Designing a nanobody against a YCII-related protein

How does a protein grip a surface that mixes negative charge, greasy side chains and exposed backbone? Carboxylates are costly to pull out of water, hydrophobic patches need a close fit, and backbone groups need well-aimed hydrogen bonds. This site on a YCII-related domain-containing protein from Actinomycetes poses all three problems.

The target sequence is: MALFAVTYRYEAEQTAEREANKPAHRAWLQARVADGEILTVGPFLDGSGALLLVESDDDESARALVSRDPHCVEGMVSEVVVRPWTPVFGLLAEGH

The starting binder, a 121-residue nanobody, is: QLQLVETGGGLVKPGGSLRLSCVVSGFNVRFNAMAWVRQAPGKELEWVSSIANFGKEIYYEDSVKGRFTISTDNAKNTLYLQMSSLKPEDTAVYYCARLFKINGEYVIIHWGQGTQVTVSS

Here is the predicted structure of the unmutated complex.
């Protein structure tokens, strides 16, 4: 198991469509947080995208997980960036 | 039910023209990056053309540039490839594909069953 920093890029042209898709997106996110697959998630406050911290076996599994997000399924995300990540200090870095 | 259905292939003489169509259901072509890819017998899959970012980003493989035109009809949820000045080397099965951008690269996440294009005397 490893952690991945995943970011979504949003295009302003799709704001209305993305708002309409938000209930399905949020329901999916809440289920993945309850399952422990997503540690935390939130939008960037400038509206440009979102950040997800994903716990997964590898890069390929993290990509497969987020591809099932209703936002990704419906084309509301113009790019996904998946980067392996490790917490060094702070609440997520148990036993620092 | 996600479906991509290609039509418009056939046998055509060199110098001829064809228009391929891909009717999409289950997602909107307007919001998605789309591509035409092809595979000739015994060859690897080759990117032909793509359209993304609400039609603002269009790519053509060098050998088809100036001869092929990719376009969409959002009202009909359909992707097109207008092919002209066809050559024998254009002979292939052509696939309509839905793309997703991950880490700066487009990957195919869905594609259809393909339509055969044969350019022969």
């Amino acid at each position: 198991m490893a952690l991945f920093a995943v970011t979504y890029r949003y295009e302003a042209e799709q704001t209305a469509e993305r708002e309409a898709n938000k209930p399905a997106h949020r329901a999916w996110l809440q289920a993945r947080v309850a399952d422990g697959e997503i540690l935390t998630v939130g939008p960037f406050l400038d509206g440009s995208g979102a950040l997800l911290l994903v716990e997964s076996d590898d890069d390929e599994s993290a990509r497969a997980l987020v591809s099932r997000d209703p936002h990704c399924v419906e084309g509301m995300v113009s790019e996904v960036v998946v980067r392996p990540w490790t917490p060094v200090f702070g609440l997520l870095a148990e036993g620092h | 039910q996600l479906q991509l259905v290609e039509t418009g292939g056939g046998l055509v003489k060199p110098g001829g023209s064809l228009r391929l169509s891909c009717v999409v259901s289950g997602f909107n072509v307007r919001f998605n990056a789309m591509a035409w890819v092809r595979q000739a017998p015994g060859k690897e899959l080759e990117w032909v053309s793509s359209i993304a970012n609400f039609g603002k980003e269009i790519y053509y493989e060098d050998s088809v540039k100036g001869r092929f035109t990719i376009s969409t009809d959002n009202a009909k949820n359909t992707l097109y490839l207008q092919m002209s000045s066809l050559k024998p080397e254009d002979t292939a099965v052509y696939y309509c594909a839905r793309l997703f951008k991950i880490n700066g690269e487009y990957v195919i996440i869905h594609w259809g069953q393909g339509t055969q294009v044969t350019v022969s005397s």

Residues are numbered sequentially along each chain, not by an antibody scheme. All structures here are computer models, and all effects on binding are predicted from them rather than measured.

At the start, the binder's CDR1 and CDR2 loops lie near the target's E13, Q14 and E17, while CDR3 runs along the target strand carrying E79 to V82. Each round makes one or two swaps in the baseline, the best design so far.

Round 1. Does F54K, in CDR2, favour or disfavour binding? Result: It favours binding in the model. F54 rests against the target's E13 and Q14, whereas lysine forms salt bridges with E11 and E13, so a positive charge appears to suit this acidic loop. Nearby, the binder's F31 trades target E17 and M76 for E13, and its N32 gains a hydrogen bond to the backbone of target G75. F54K joins the baseline.

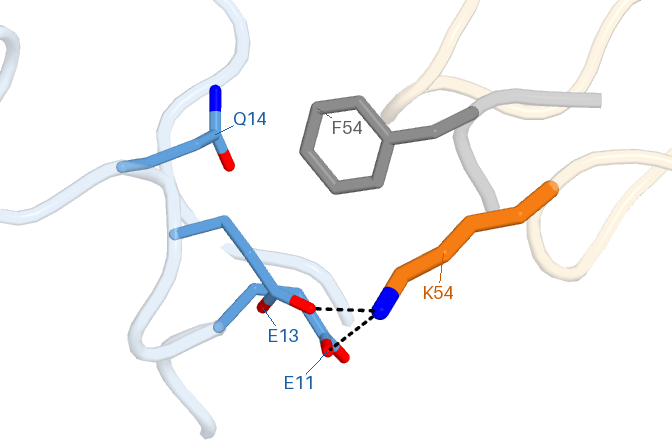
F54K beside target E11, E13 and Q14, with the old side chain in gray, the new one in orange and target residues in blue. Here and below, any dashes link polar atoms that lie close in one sampled model; the discussion ignores those that don't recur across predictions.

Round 2. Would F31R, in CDR1, help or hurt the interaction? Result: It is predicted to hurt badly. F31 lies against the target's E13 and Q14. Arginine might seem a natural partner for the glutamates nearby, but the variant cannot be placed reliably on the target, so there are no new contacts to interpret. F31 stays.

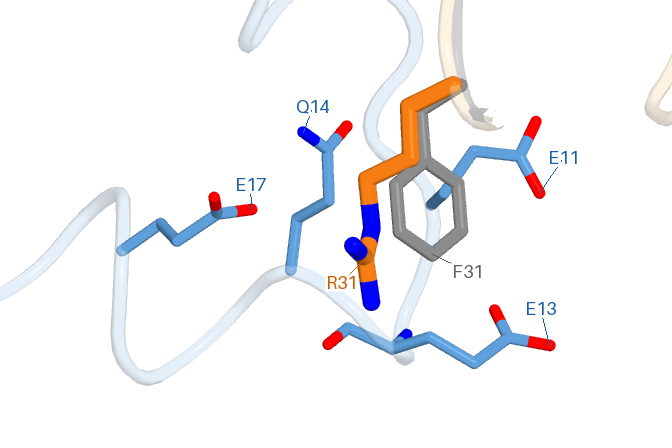
F31R laid onto the earlier design's pose, near target E11, E13, Q14 and E17.

Round 3. What should we expect F100L, in CDR3, to do to binding strength? Result: Strengthen it, according to the prediction. Phenylalanine touches the target's C72 and V80. Leucine keeps only V80 in this model, and the binder's K101 loses its salt bridge to target E79. A smaller hydrophobic side chain may fit more comfortably, but the contacts alone do not explain the gain. F100L is carried forward.

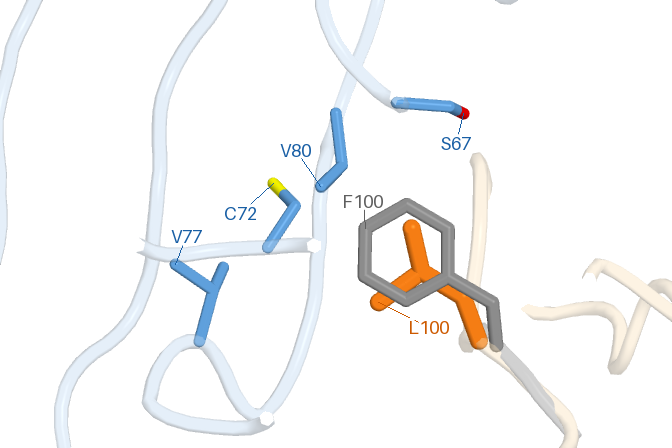
F100L with target S67, C72, V77 and V80.

Round 4. How do N28T, in CDR1, and I109M, in CDR3, affect affinity? Result: Predicted affinity rises sharply. Threonine preserves asparagine's hydrogen bond to target E17. Methionine reaches target S67, where isoleucine had no steady partner, and the binder's I102 picks up target V80. The longer, flexible methionine is a plausible contributor, but the swaps arrive together and neither can claim the credit. Both enter the baseline.

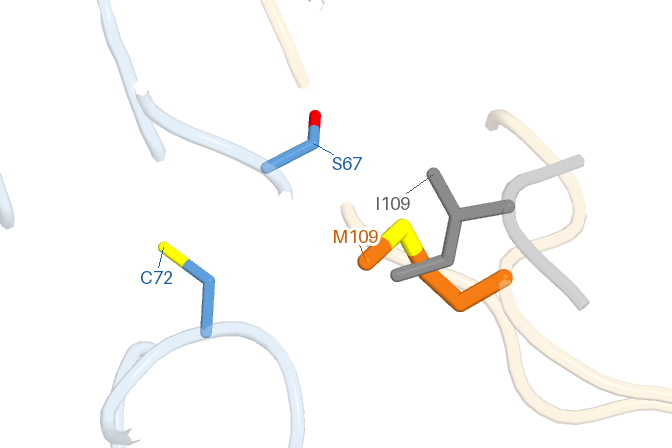
I109M with target S67 and C72.

Round 5. Do the CDR3 swaps I102W and G104A favour or disfavour binding? Result: Neither, in the model. Tryptophan keeps isoleucine's contacts with target R63 and V80 and spreads onto V66, S67 and V82. The backbone of A104 hydrogen-bonds to target E79, which glycine only grazed. The binder's N103 meanwhile stops resting against target V82. A wider footprint brings no clear benefit here, and the baseline stands.

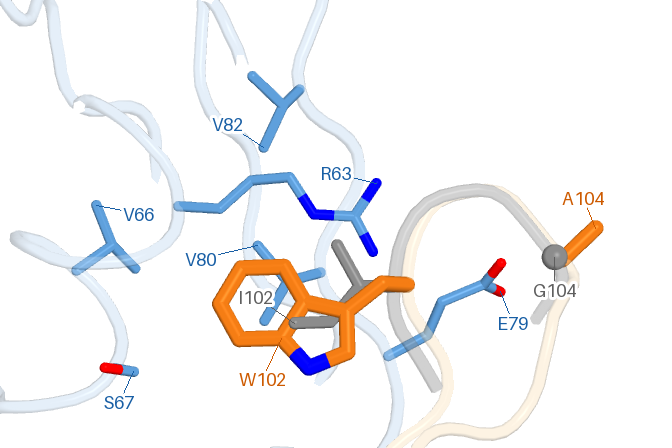
I102W and G104A with target R63, V66, S67, E79, V80 and V82.

Round 6. Would R98P with N103S, both in CDR3, help or hurt? Result: Hurt, and by a large predicted margin. R98 hydrogen-bonds to the target backbone at C72 and V73, which proline cannot do. Serine keeps N103's hydrogen bonds to target V80 and V82 but loses its packing against R63 and V82. Losing arginine is a likely cost, though either swap could matter. Neither is kept.

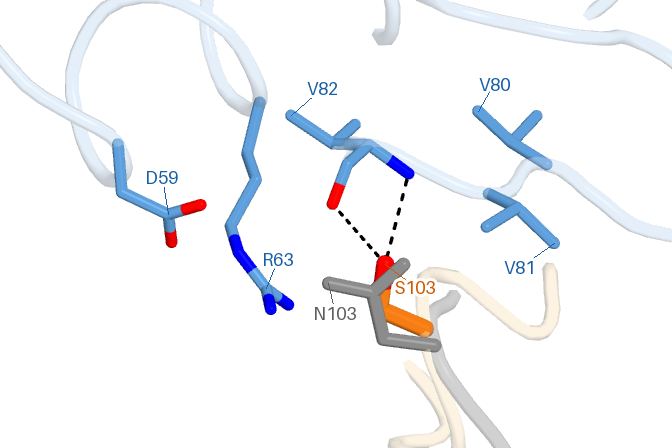
N103S with target D59, R63, V80, V81 and V82.

Round 7. What would F31T do to binding strength, if anything? Result: Probably weaken it, the model says. Threonine still touches the target's E13 and Q14 and even adds a hydrogen bond to Q14. The broad phenyl ring may supply packing that a small polar group cannot replace. The baseline keeps F31.

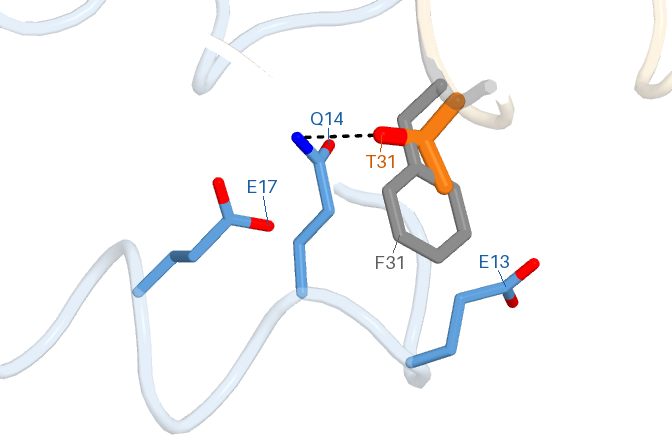
F31T with target E13, Q14 and E17.

Round 8. What is the effect of T28S on affinity? Result: No discernible change is predicted. Threonine hydrogen-bonds to target E17, while serine, a methyl group smaller, only brushes it. That suggests this bond contributes little, perhaps because water is an equally good partner. T28 remains.

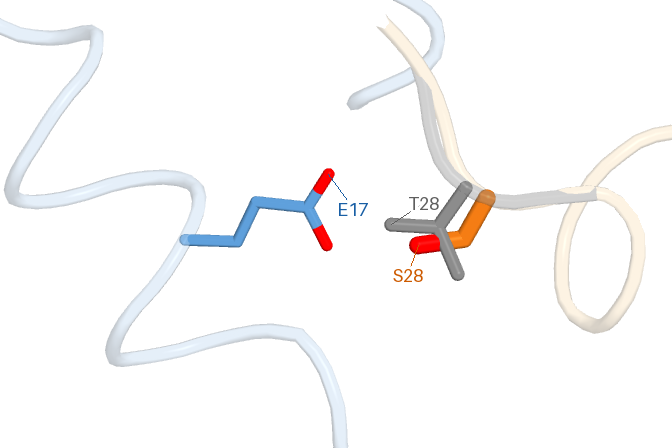
T28S with target E17.

Round 9. Does L100Q favour or disfavour binding? Result: It is computed to do neither. In the current baseline, leucine touches both C72 and V80 of the target. Glutamine keeps V80, gives up C72 and hydrogen-bonds to the backbone of V77, while the binder's G104 backbone bonds to target E79. The polar gains may offset the lost packing. L100 stays.

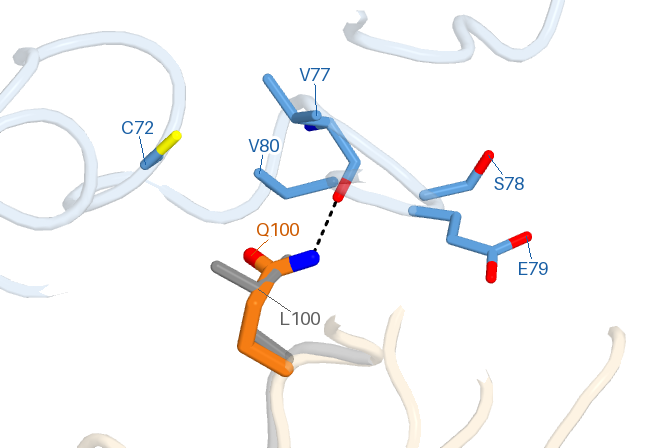
L100Q with target C72, V77, S78, E79 and V80.

Round 10. Would F27L, in CDR1, help or hurt? Result: Neither, really, as modelled. Phenylalanine makes only glancing contact with target E74, and leucine settles against neighbouring G75. Either hydrophobic side chain seems acceptable at this lightly engaged position, and the baseline is unchanged.

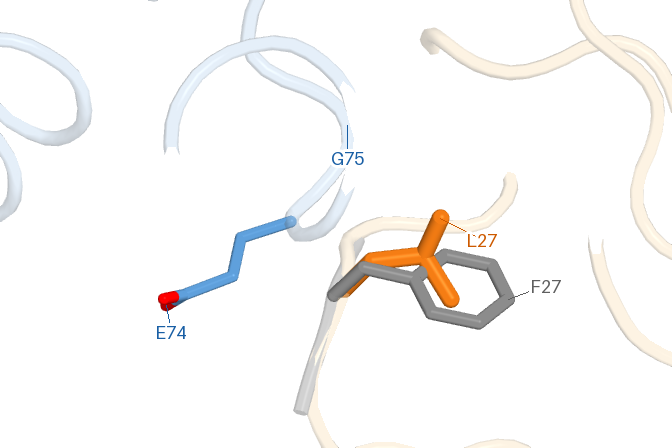
F27L with target E74 and G75.

Round 11. What should we expect T28Y to do to binding strength? Result: Weaken it greatly, by prediction. Tyrosine leans against target E17 without threonine's hydrogen bond. Since serine loses that bond at no clear cost in round 8, the likelier problem is a bulky ring crowded against a carboxylate. The swap is dropped.

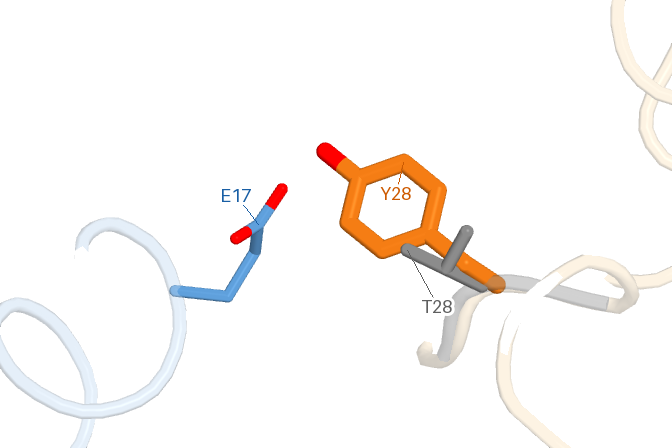
T28Y with target E17.

Round 12. How does N103L affect affinity? Result: Computed affinity falls steeply. Leucine retains the backbone pairing with target V80 and the contacts with R63 and V82, and also reaches D59. Its side chain cannot hydrogen-bond to the V82 backbone as asparagine does, however. Covering polar groups without offering them a partner may be the penalty. N103 stays.

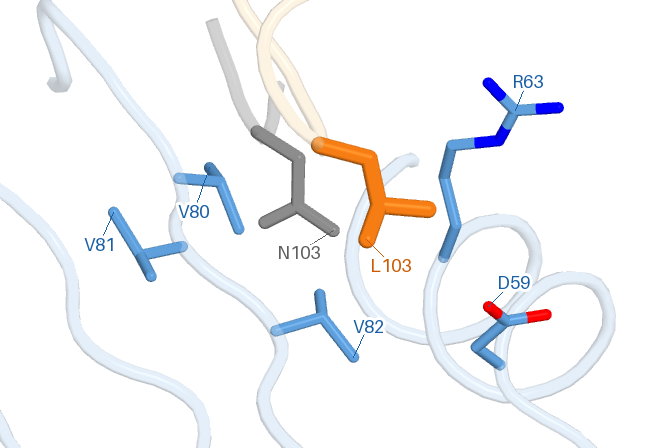
N103L with target D59, R63, V80, V81 and V82.

Round 13. Do K54F and I102K together favour or disfavour binding? Result: They strongly disfavour it in the prediction. The model finds no trustworthy arrangement for this variant, so only the old contacts offer clues. Phenylalanine cannot make K54's salt bridges to target E11 and E13, and lysine would put a positive charge where I102 meets target R63 and V80. Either could do harm, and both are discarded.

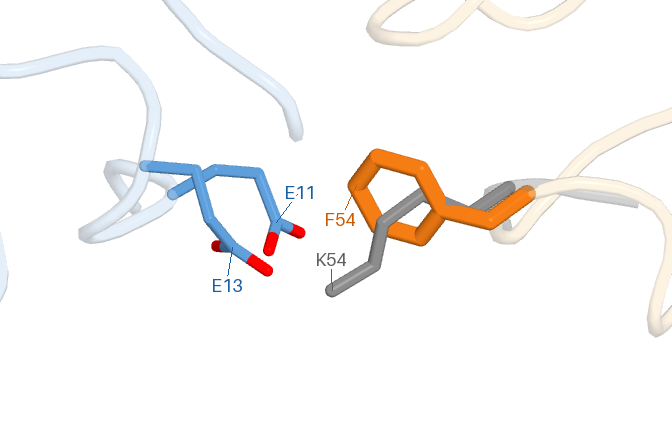
K54F laid onto the earlier design's pose, near target E11 and E13.

Round 14. Would K54F paired with N103S help or hurt? Result: It is expected to hurt. F54 touches target E11, but the salt bridges are gone. S103 again holds its hydrogen bonds while losing packing against target R63 and V82, and the binder's M109 gains contact with target C72. The decline fits round 1's preference for lysine, though serine's share is unknown. The baseline holds.

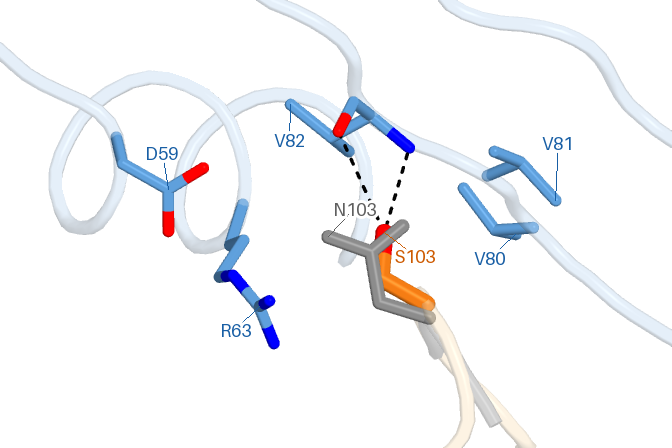
N103S with target D59, R63 and V80 to V82.

Round 15. What would T28S plus the CDR2 swap N53D do to binding strength? Result: Probably nothing, going by the model. This time serine keeps the hydrogen bond to target E17. N53 has no steady partner, and aspartate brings a negative charge near target E11. Repulsion might be expected, but the pair shows no clear cost, perhaps because water screens the charges. Neither swap is adopted.

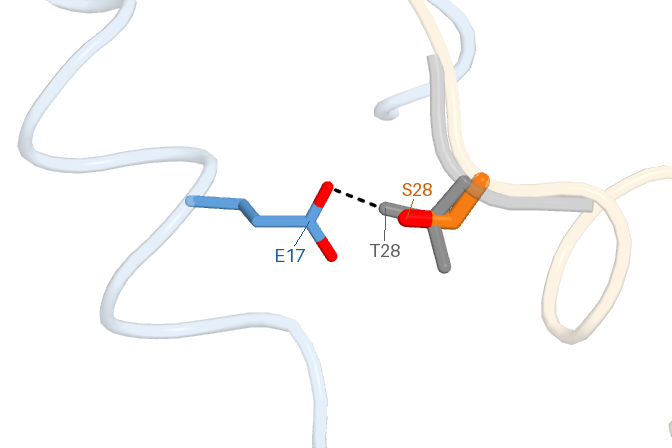
T28S beside target E17.

Round 16. What is the effect of T28E and N103E on affinity? Result: Predicted affinity drops a long way. E28 replaces a hydrogen bond to target E17 with a like charge beside it. E103 keeps the hydrogen bonds to target V80 and V82, but trades contact with R63 for V81. Extra negative charge against an acidic surface is a reasonable suspect, although the swaps cannot be separated. Both are set aside.

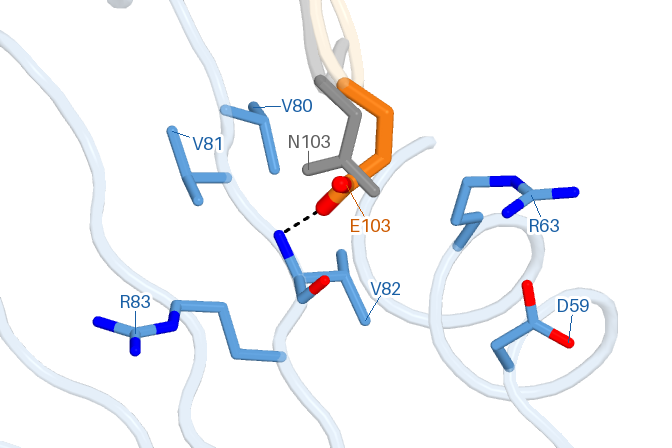
N103E with target D59, R63 and V80 to R83.

Round 17. Do K54Q and L100Y favour or disfavour binding? Result: They heavily disfavour it, as computed. Neutral glutamine loses the salt bridges and merely skims target E13 and Q14. Tyrosine touches target C72 and V80 as leucine does. The binder's I102 loses target V80, while its G104 gains a hydrogen bond to target E79. Lost charge and renewed aromatic bulk would fit rounds 1 and 3, so both may contribute. Neither swap is kept.

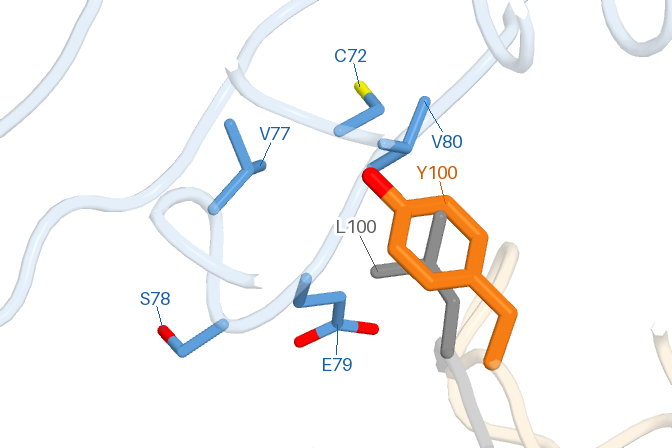
L100Y with target C72, V77, S78, E79 and V80.

Round 18. Would R98T with L100V help or hurt? Result: Hurt severely, the model predicts. Threonine loses arginine's hydrogen bonds to the target backbone at C72 and V73. Valine gives up leucine's packing and scarcely reaches target V77 and V80. Both replacements may simply be too short, and new contacts from the binder's F27 to target E74 and G75 do not compensate. The baseline stands.

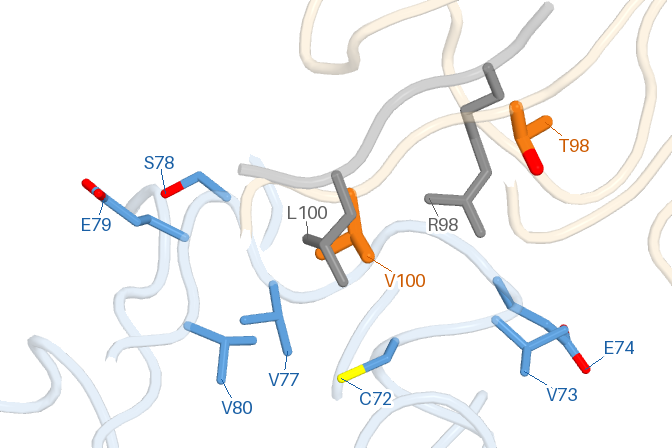
R98T and L100V with target C72 to E74 and V77 to V80.

The best design overall is the baseline set in round 4, carrying N28T, F54K, F100L and I109M. It is predicted to bind far better than the starting nanobody, and its interface is modelled with confidence.

Its sequence is: QLQLVETGGGLVKPGGSLRLSCVVSGFTVRFNAMAWVRQAPGKELEWVSSIANKGKEIYYEDSVKGRFTISTDNAKNTLYLQMSSLKPEDTAVYYCARLLKINGEYVIMHWGQGTQVTVSS

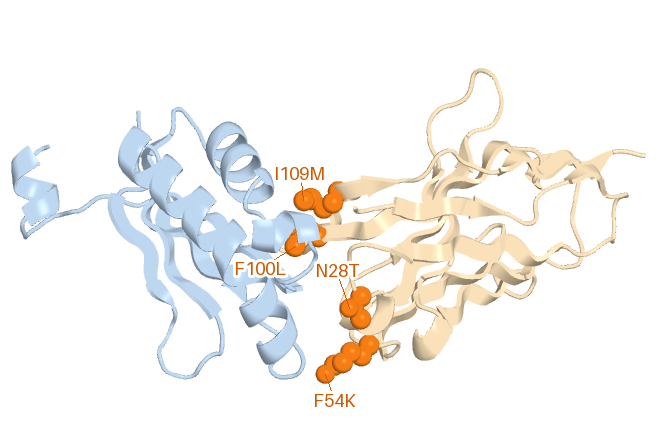
The final complex, with the target in pale blue, the binder in pale orange and side chains that differ from the start as orange spheres.

So what does this target want from a binder? At its acidic loop, the predictions favour lysine at binder position 54 to pair with target E11 and E13, and phenylalanine at 31 to cover E13 and Q14. Positive charge has to be well placed, since arginine at 31 fares very poorly. Opposite target E17, they favour a small polar residue at 28, either threonine or serine.

In CDR3, the favoured design pairs the backbones of K101 and N103 with target V80. Asparagine at 103 also bonds to the backbone of target V82, and arginine at 98 reaches that of C72 and V73. Position 100 does best with a medium-sized side chain, leucine or glutamine, and methionine at 109 meets target S67. The case for R98 and M109 rests only on paired swaps.

The predictions argue against tyrosine at 28, leucine at 103 and aromatic bulk at 100. More tentatively, they also argue against glutamates at 28 and 103 and lysine at 102. Extra contact alone earns little in these models, which favour side chains whose size and chemistry match the patch they face.